# Tuning a minibinder against a Rhodobacterales antitoxin

The starting design is an 89-residue minibinder that sits against an antitoxin from Rhodobacterales. Its structures and all binding effects described here are computed estimates, still in need of experimental confirmation.

Target sequence: MSEILTIELSEAEFAELRELAHQAGVSVEEQAAHIIEAQFESRKRVQKPEVSTEFLRQNVDAVLDAVNRGPVYIRAENELAYVIMLTEEYDRLSAPY

Starting binder: PPISARLIRAVEEEEEDDGTRRTIIEIEIEMTEEELRENPFVIYDFLRIINPRGDRVPVRLVLERPEPDENGIISVRLRLVMVRRRRRQ

Predicted structure:
């Protein structure tokens, strides 16, 4: 069963997507799919999920669920990023006995 | 196996009751459960690429636990919608 995620894009966001598609020589739809696919590949290598404090405030349960699958970074005021992780993982990293 | 994304449909719908116009792009994304676990915020990253200033509140990532199929593949349908107001008074 497929899950549906619906995202409303602003005119500015759609215009930027069109510009990126034009630069890449593909349709807007193809560019969107390409960006999504590239993000999955990039994330697979190194990066950890990062969310804003506003996203966290409005989506605590979703963020905590994601933490069950690995650390999540919180960006606040463009610095002083926090990280949320399971205590089990923190204990493992900080207690090398 | 790599994550794949493919276009399902792209349509433009006109004239809701209030004269709005909608552009809808649907993309089906297939991934393993492990890939979903490692990429729970892919939509947030997508929005940052097309809106690099990052001023907008991130779209809620819906990590509703989709069930994998018999091969361990999870399918998620992403629907991108642009709503445009009618400019005539």
């Amino acid at each position: 069963m497929s899950e549906i995620l619906t995202i409303e894009l602003s005119e500015a966001e759609f215009a930027e997507l069109r510009e990126l598609a034009h630069q890449a020589g593909v349709s807007v739809e193809e560019q969107a799919a390409h960006i999504i696919e590239a993000q999955f590949e990039s994330r697979k290598r190194v990066q950890k999920p990062e969310v804003s404090t506003e996203f966290l405030r409005q989506n605590v349960d979703a963020v905590l669920d994601a933490v069950n699958r690995g650390p999540v970074y919180i960006r606040a005021e463009n610095e002083l990023a926090y990280v949320i992780m399971l205590t089990e993982e923190y204990d493992r990293l900080s207690a090398p006995y | 196996p790599p994550i794949s994304a493919r276009l399902i449909r792209a349509v433009e719908e006109e004239e809701e009751d209030d004269g709005t116009r909608r552009t809808i792009i649907e993309i089906e994304i297939e991934m393993t459960e492990e890939e979903l676990r490692e990429n729970p915020f892919v939509i947030y990253d997508f929005l940052r690429i097309i809106n690099p200033r990052g001023d907008r509140v991130p779209v809620r990532l819906v990590l509703e636990r989709p069930e994998p199929d018999e091969n361990g593949i999870i399918s998620v349908r992403l629907r991108l919608v642009m709503v445009r107001r009618r400019r005539r008074q």

The binder's third strand pairs through backbone hydrogen bonds with the target segment from E3 to L9. Its second strand lies against the target's helices, touching F14, A32, I36 and F40. The binder's helix contributes F46 against target A32, I35 and I36, I50 against target L9, E13 and L17, and F41 against a group including target P49, F55 and V63.

Each step makes substitutions in the binder and compares the variant with the reference, the best design so far.

## Step 1

What does V81R do in the third strand?

Result: The variant ranks better and becomes the reference. Binder position 81 keeps its backbone hydrogen bonds to target I7 and L9, while the arginine adds packing on target T6 and a salt bridge with E8. A long, positive side chain probably suits this spot because it can reach the acid on the neighbouring strand.

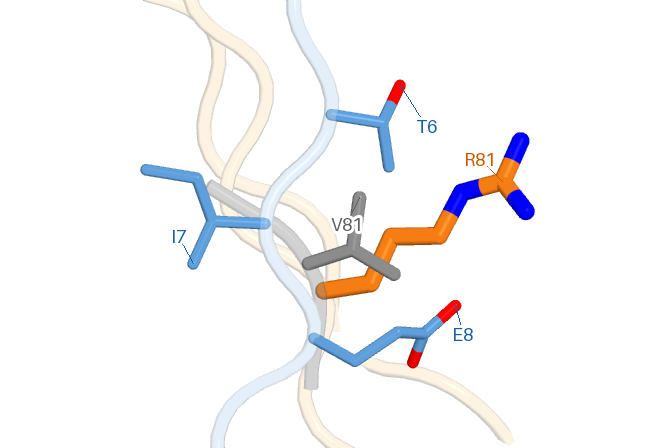
V81R beside target T6, I7 and E8, with the old side chain gray, the new one orange and target residues blue. Throughout, dashed lines are the polar contacts of just the one model drawn; the description keeps to bonds found in a majority of the models.

## Step 2

How do I25R and M31L fare in the second strand?

Result: The pair ranks far worse and is dropped. Binder I25 rests on target F14, V28 and E29 in the reference, and M31 on target F40. The variant has no reliable placement on the target. Arginine may fit poorly against a largely nonpolar patch, but the shorter leucine could also contribute.

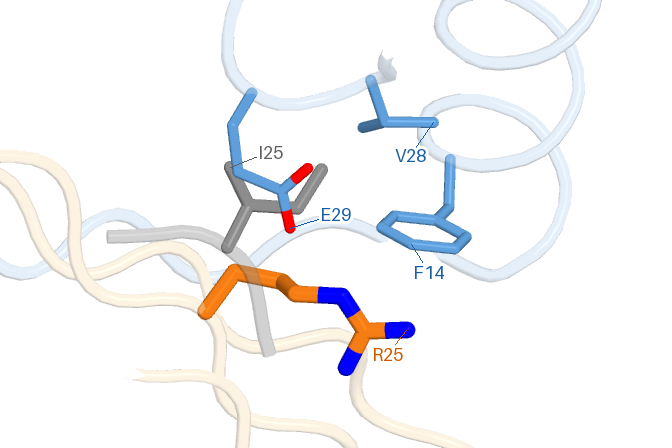
I25R with target F14, V28 and E29.

## Step 3

What follows from R48Q in the helix?

Result: Binding is predicted to be weaker, so R48 stays. This binder arginine has no consistent contact with the target, yet removing its charge leaves the binding arrangement uncertain. The contacts do not explain why.

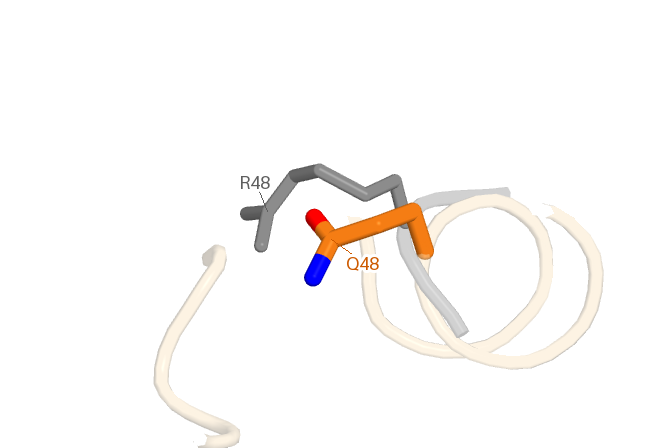
R48Q, with the variant laid onto the earlier design's pose and no target residue near enough to draw.

## Step 4

What is the combined effect of I29E, Y44S and E64R?

Result: This variant ranks far worse and is set aside. In the reference, binder I29 packs against target I36 and F40, Y44 grazes target E50, and E64 lies near the similarly charged target E3. The variant cannot be placed with confidence. An acid against nonpolar residues may cost more than relieving the repulsion gains, though the three effects cannot be separated.

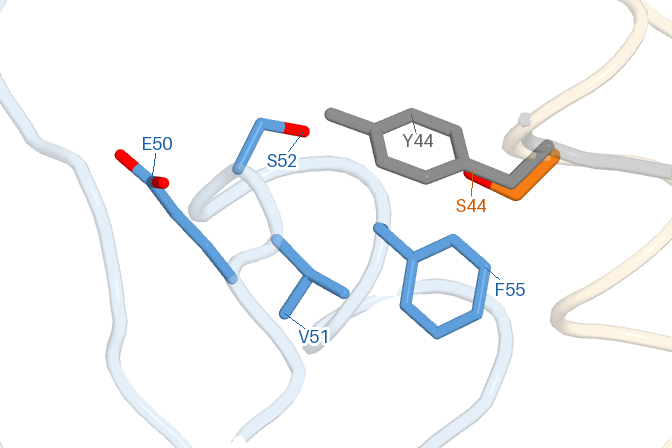
Y44S near target E50, V51, S52 and F55, with the variant laid onto the earlier design's pose.

## Step 5

How does the design respond to F41L and V62P?

Result: It is predicted to bind far more weakly, and neither is kept. Binder F41, in the helix, packs on target P49 in this reference, while loop residue V62 only brushes target L5. No dependable complex emerges. Leucine removes a broad aromatic face and proline restricts the backbone, and either could be responsible.

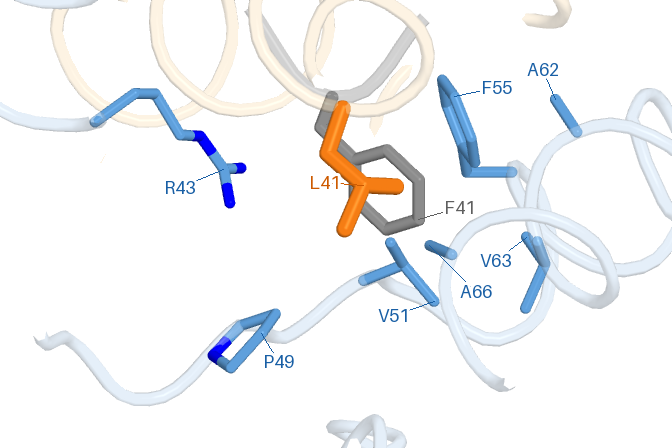
F41L among target R43, P49, V51, F55, A62, V63 and A66.

## Step 6

What happens with P1S and L78I?

Result: The pair ranks better and forms the new reference. Neither proline nor serine at the binder's tip holds a steady contact. In the third strand, binder residue 78 trades target L5 for I36 while keeping I7, and binder L63 picks up L5. Isoleucine favors strands and may fit this nonpolar cluster well, but its effect is not isolated from the serine's.

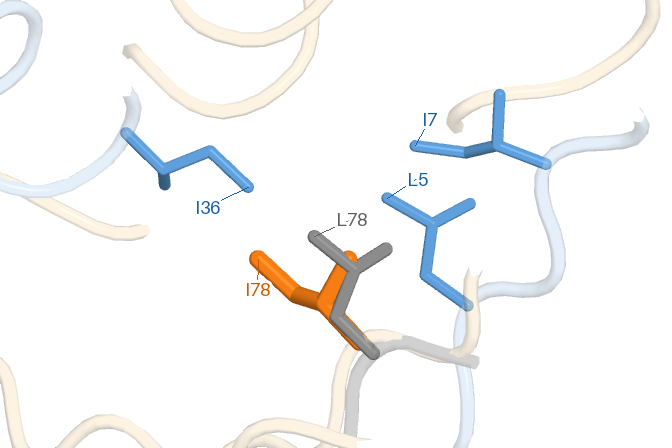
L78I with target L5, I7 and I36.

## Step 7

Where do F41L, I49R and M82R leave the design?

Result: Far weaker binding is predicted, and the reference stands. Binder F41 here nestles among target R43, P49, V51, F55, A62, V63 and A66. Binder I49 meets target I35 and Q39, and M82 meets target E11 and F14. With the ring gone and two charges replacing nonpolar groups, the variant's placement is unresolved. F41L has now appeared twice with this outcome, but never alone.

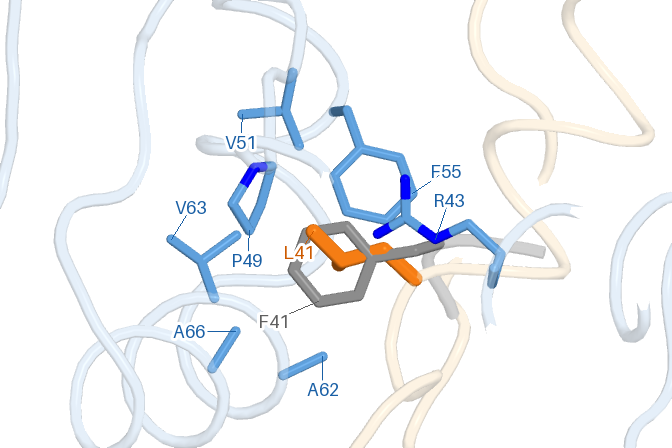
F41L surrounded by target R43, P49, V51, F55, A62, V63 and A66.

## Step 8

What does L80I do in the third strand?

Result: It ranks far worse, so leucine remains. Binder L80 packs against target I7 and L9, and the isoleucine variant finds no convincing position on the target. The two side chains are equal in size, but isoleucine branches nearer the backbone. This suggests that the site depends on shape as well as hydrophobicity.

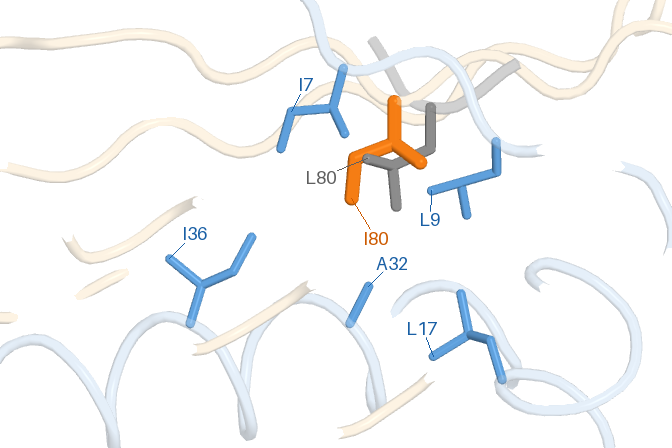
L80I with target I7, L9, L17, A32 and I36.

## Step 9

How do T23S and R79Y compare with the reference?

Result: Together they rank worse and are discarded. In the second strand, binder S23 packs on target F14, which threonine only skims. In the third, Y79 retains the arginine's packing on target I4 and T6 and its backbone bonds to L5 and I7. Elsewhere, packing of binder I25 on target V28 and of R56 on target E13 disappears. The local contacts offer no clear explanation.

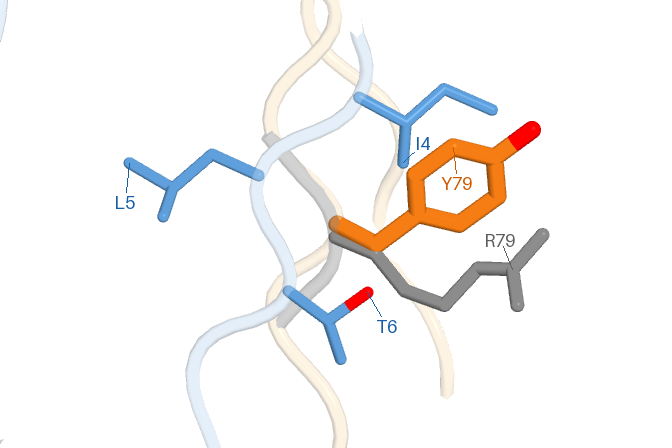
R79Y beside target I4, L5 and T6.

## Step 10

What comes of F46A and L47M in the helix?

Result: The variant is predicted to bind far more weakly and is not kept. Binder F46 presses on target I35 and I36, whereas L47 lightly touches target I7, L9 and E13. The altered binder has no trustworthy docking position. Shrinking phenylalanine to alanine plausibly leaves a nonpolar gap, although methionine may share the blame.

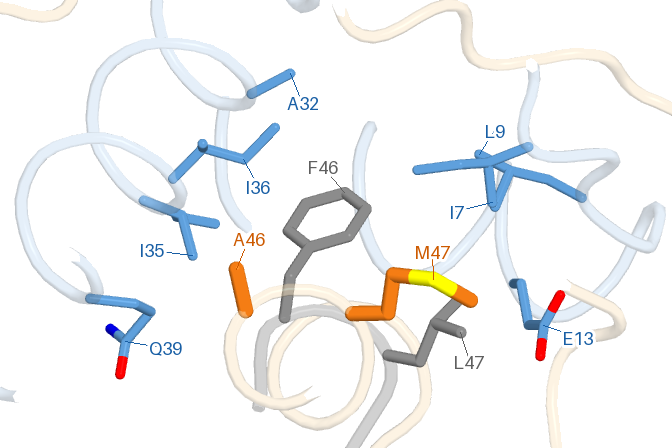
F46A and L47M near target I7, L9, E13, A32, I35, I36 and Q39, with the variant laid onto the earlier design's pose.

## Step 11

What do L7V, I29L and P66A do together?

Result: They rank far better, and all three enter the reference. In the first strand, binder V7 packs on target E29, where leucine has no steady contact in the preceding reference. Binder residue 29 moves from target I36 to F40, while loop position 66 still just grazes target E3. Binder A5, N39 and I43 gain packing on target A33, F40 and I36, respectively. The binder may settle more snugly against the target's helix, but no single substitution can take the credit.

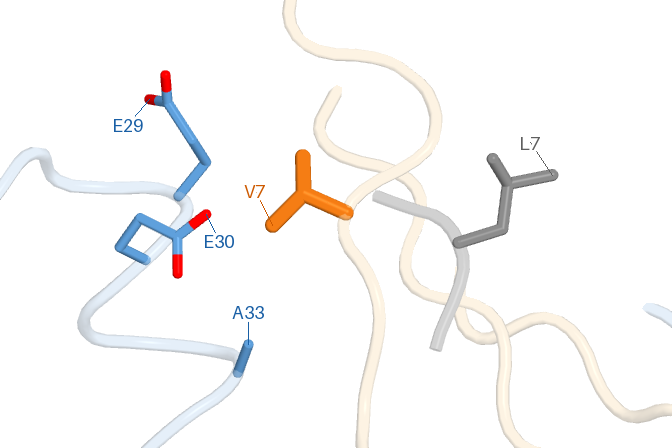
L7V near target E29, E30 and A33, with the old binder laid onto the new pose.

## Step 12

How does S1R fare at the binder's tip?

Result: It ranks worse, and serine stays. Binder R1 makes a backbone hydrogen bond to target K44, which serine scarcely reaches, and I3 gains one to target E41. However, binder N39 and I43 lose their packing on target F40 and I36, and Y44 loses its hydrogen bond to target S52. The gains at the tip may not repay the losses along the helix.

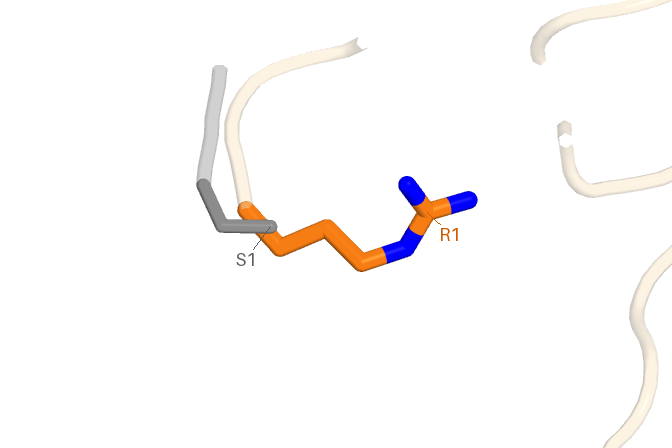
S1R, with no target residue close enough to be drawn.

## Step 13

What is the effect of D45Y, L63K and A66V?

Result: Predicted binding is weaker, leaving the reference unchanged. In the helix, binder Y45 packs on target Q39 as aspartate does. In the loop, K63 gives up leucine's packing on target L5 and only brushes E3, against which V66 now packs. The salt bridge from binder R37 to target D65 also disappears. Losing nonpolar cover over target L5 is one possible cause among several.

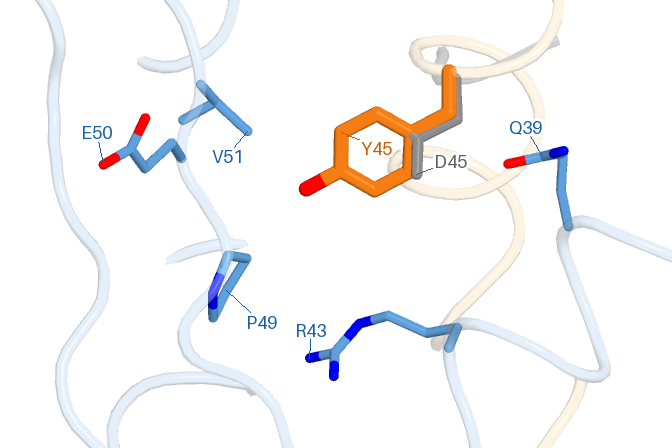
D45Y with target Q39, R43, P49, E50 and V51.

## Step 14

What follows from A5D and V83I?

Result: The pair ranks far worse and is dropped. Binder A5, in a loop, packs on target A33 and E37 and has a backbone hydrogen bond to E37, but D5 holds none of these. Binder V7 and L29 also lose their packing on target E29 and F40. In the third strand, I83 adds packing on target E8 and L9 and a backbone bond to L9. Repulsion between the new aspartate and target E37 may outweigh those additions.

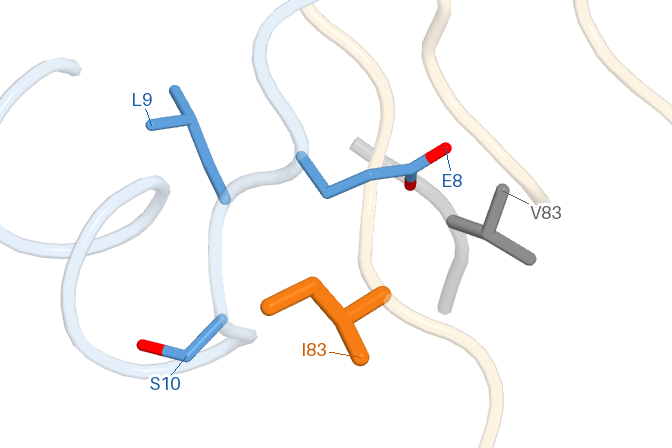
V83I beside target E8, L9 and S10, with the old binder laid onto the new pose.

## Step 15

How does the design take I50T, P52F and L61M?

Result: It is predicted to bind far more weakly, so none is retained. Binder I50, at the helix's end, packs on target L9, E13 and L17. In the loops, P52 meets target E16, while L61 rests on target L5 and makes a backbone hydrogen bond to N59. The variant's position is uncertain. Threonine offers less nonpolar surface than isoleucine, but the other changes could matter too.

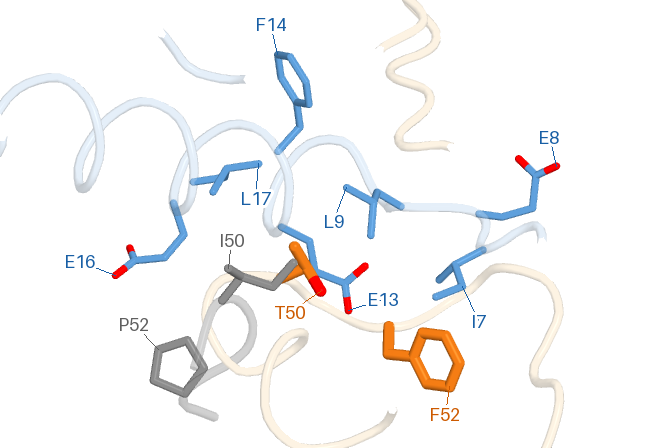
I50T and P52F near target I7, E8, L9, E13, F14, E16 and L17, with the variant laid onto the earlier design's pose.

## Step 16

What happens with V42D, I49V and R56M?

Result: This combination ranks far worse and is set aside. In the helix, binder V42 lies against target Q39, F40 and R43, and I49 against target I35 and Q39. Loop residue R56 forms a salt bridge with target E13 and a hydrogen bond to the backbone of target E8. No reliable complex is predicted. Charge beside an aromatic ring, reduced packing and removal of the salt bridge could each contribute.

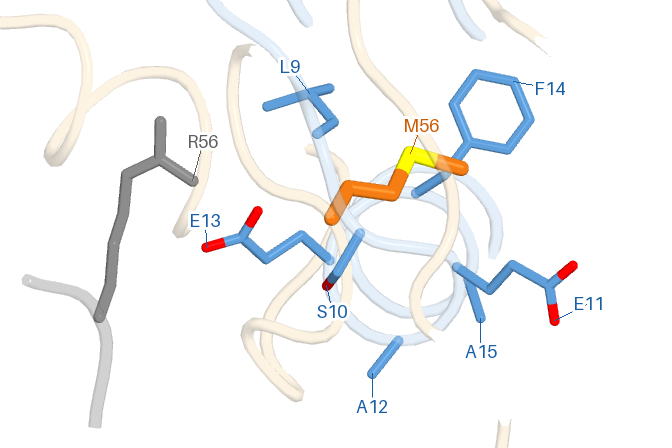
R56M near target L9, S10, E11, A12, E13, F14 and A15, with the variant laid onto the earlier design's pose.

## Step 17

What does I50N do on its own?

Result: Far weaker binding is predicted, and I50 stays. With asparagine replacing the binder side chain that covers target L9, E13 and L17, the design cannot be confidently placed. A polar amide is probably a poor partner for the two leucines, a reading consistent with the threonine variant in step 15.

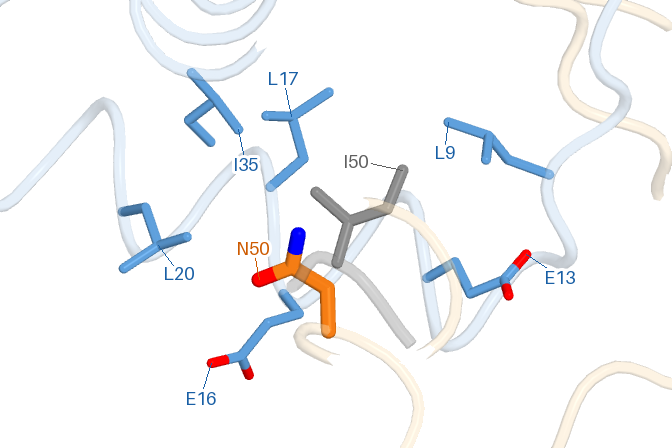
I50N with target L9, E13, E16, L17, L20 and I35.

## Step 18

How does R81K compare in the third strand?

Result: Lysine ranks worse, so arginine is kept. Binder K81 preserves the backbone bonds to target I7 and L9 but loses both the packing and the salt bridge with target E8. Positive charge alone appears insufficient. Arginine's longer reach and broad charged end may be what engage the acid.

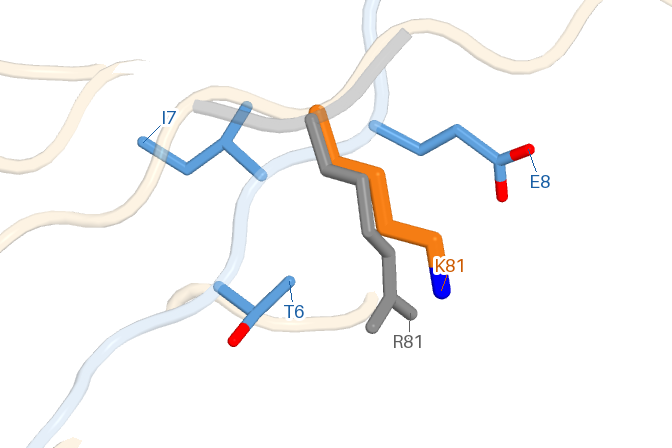
R81K beside target T6, I7 and E8.

## Step 19

What comes of R81M and R84K?

Result: The pair is predicted to bind more weakly and is not adopted. Binder M81 keeps the backbone bonds and packs on target T6, but cannot form the salt bridge with E8. Further along the strand, K84 still packs on target E11 and avoids arginine's close approach to the positive target R18. The lost salt bridge is the likelier cause, given that valine and lysine at 81 also lack it.

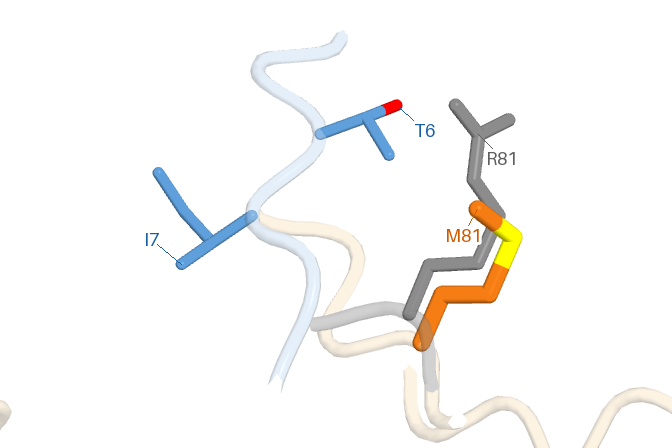
R81M beside target T6 and I7, with the old binder laid onto the new pose.

## The final design

The best design is the one from step 11, carrying P1S, L7V, I29L, P66A, L78I and V81R. It ranks far better than the start, and its interface is predicted with confidence.

Final binder: SPISARVIRAVEEEEEDDGTRRTIIEIELEMTEEELRENPFVIYDFLRIINPRGDRVPVRLVLERAEPDENGIISVRIRLRMVRRRRRQ

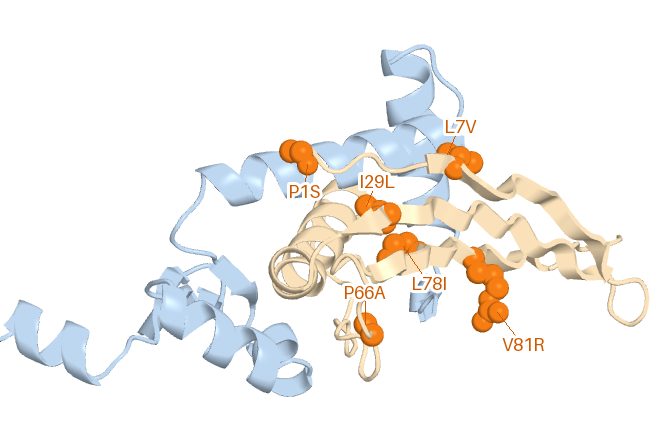
The whole final complex, with the target pale blue, the binder pale orange and side chains that differ from the start shown as orange spheres.

## What this target wants from a binder

The predictions favor a binder strand that pairs with the target backbone from E3 to L9. Along it, they favor leucine at binder position 80 against target I7 and L9, and arginine at 81 reaching target E8. Single substitutions support both choices, as they do a nonpolar residue at binder position 50 over target L9 and L17.

Combined substitutions give less certain support to the rest. The preferred design has aromatic rings at binder 41, among target P49, F55 and V63, and at 46, against target I35 and I36. It uses aliphatic side chains at binder 25, 29 and 49, small ones at 5 and 7 against the target's helix, and arginine at 56 for target E13.

The predictions argue against charged or polar groups at these nonpolar contacts, an acid beside target E37, and smaller replacements for the two rings. Even conservative swaps such as L80I and R81K rank worse, as does replacing binder R48, which has no steady contact with the target.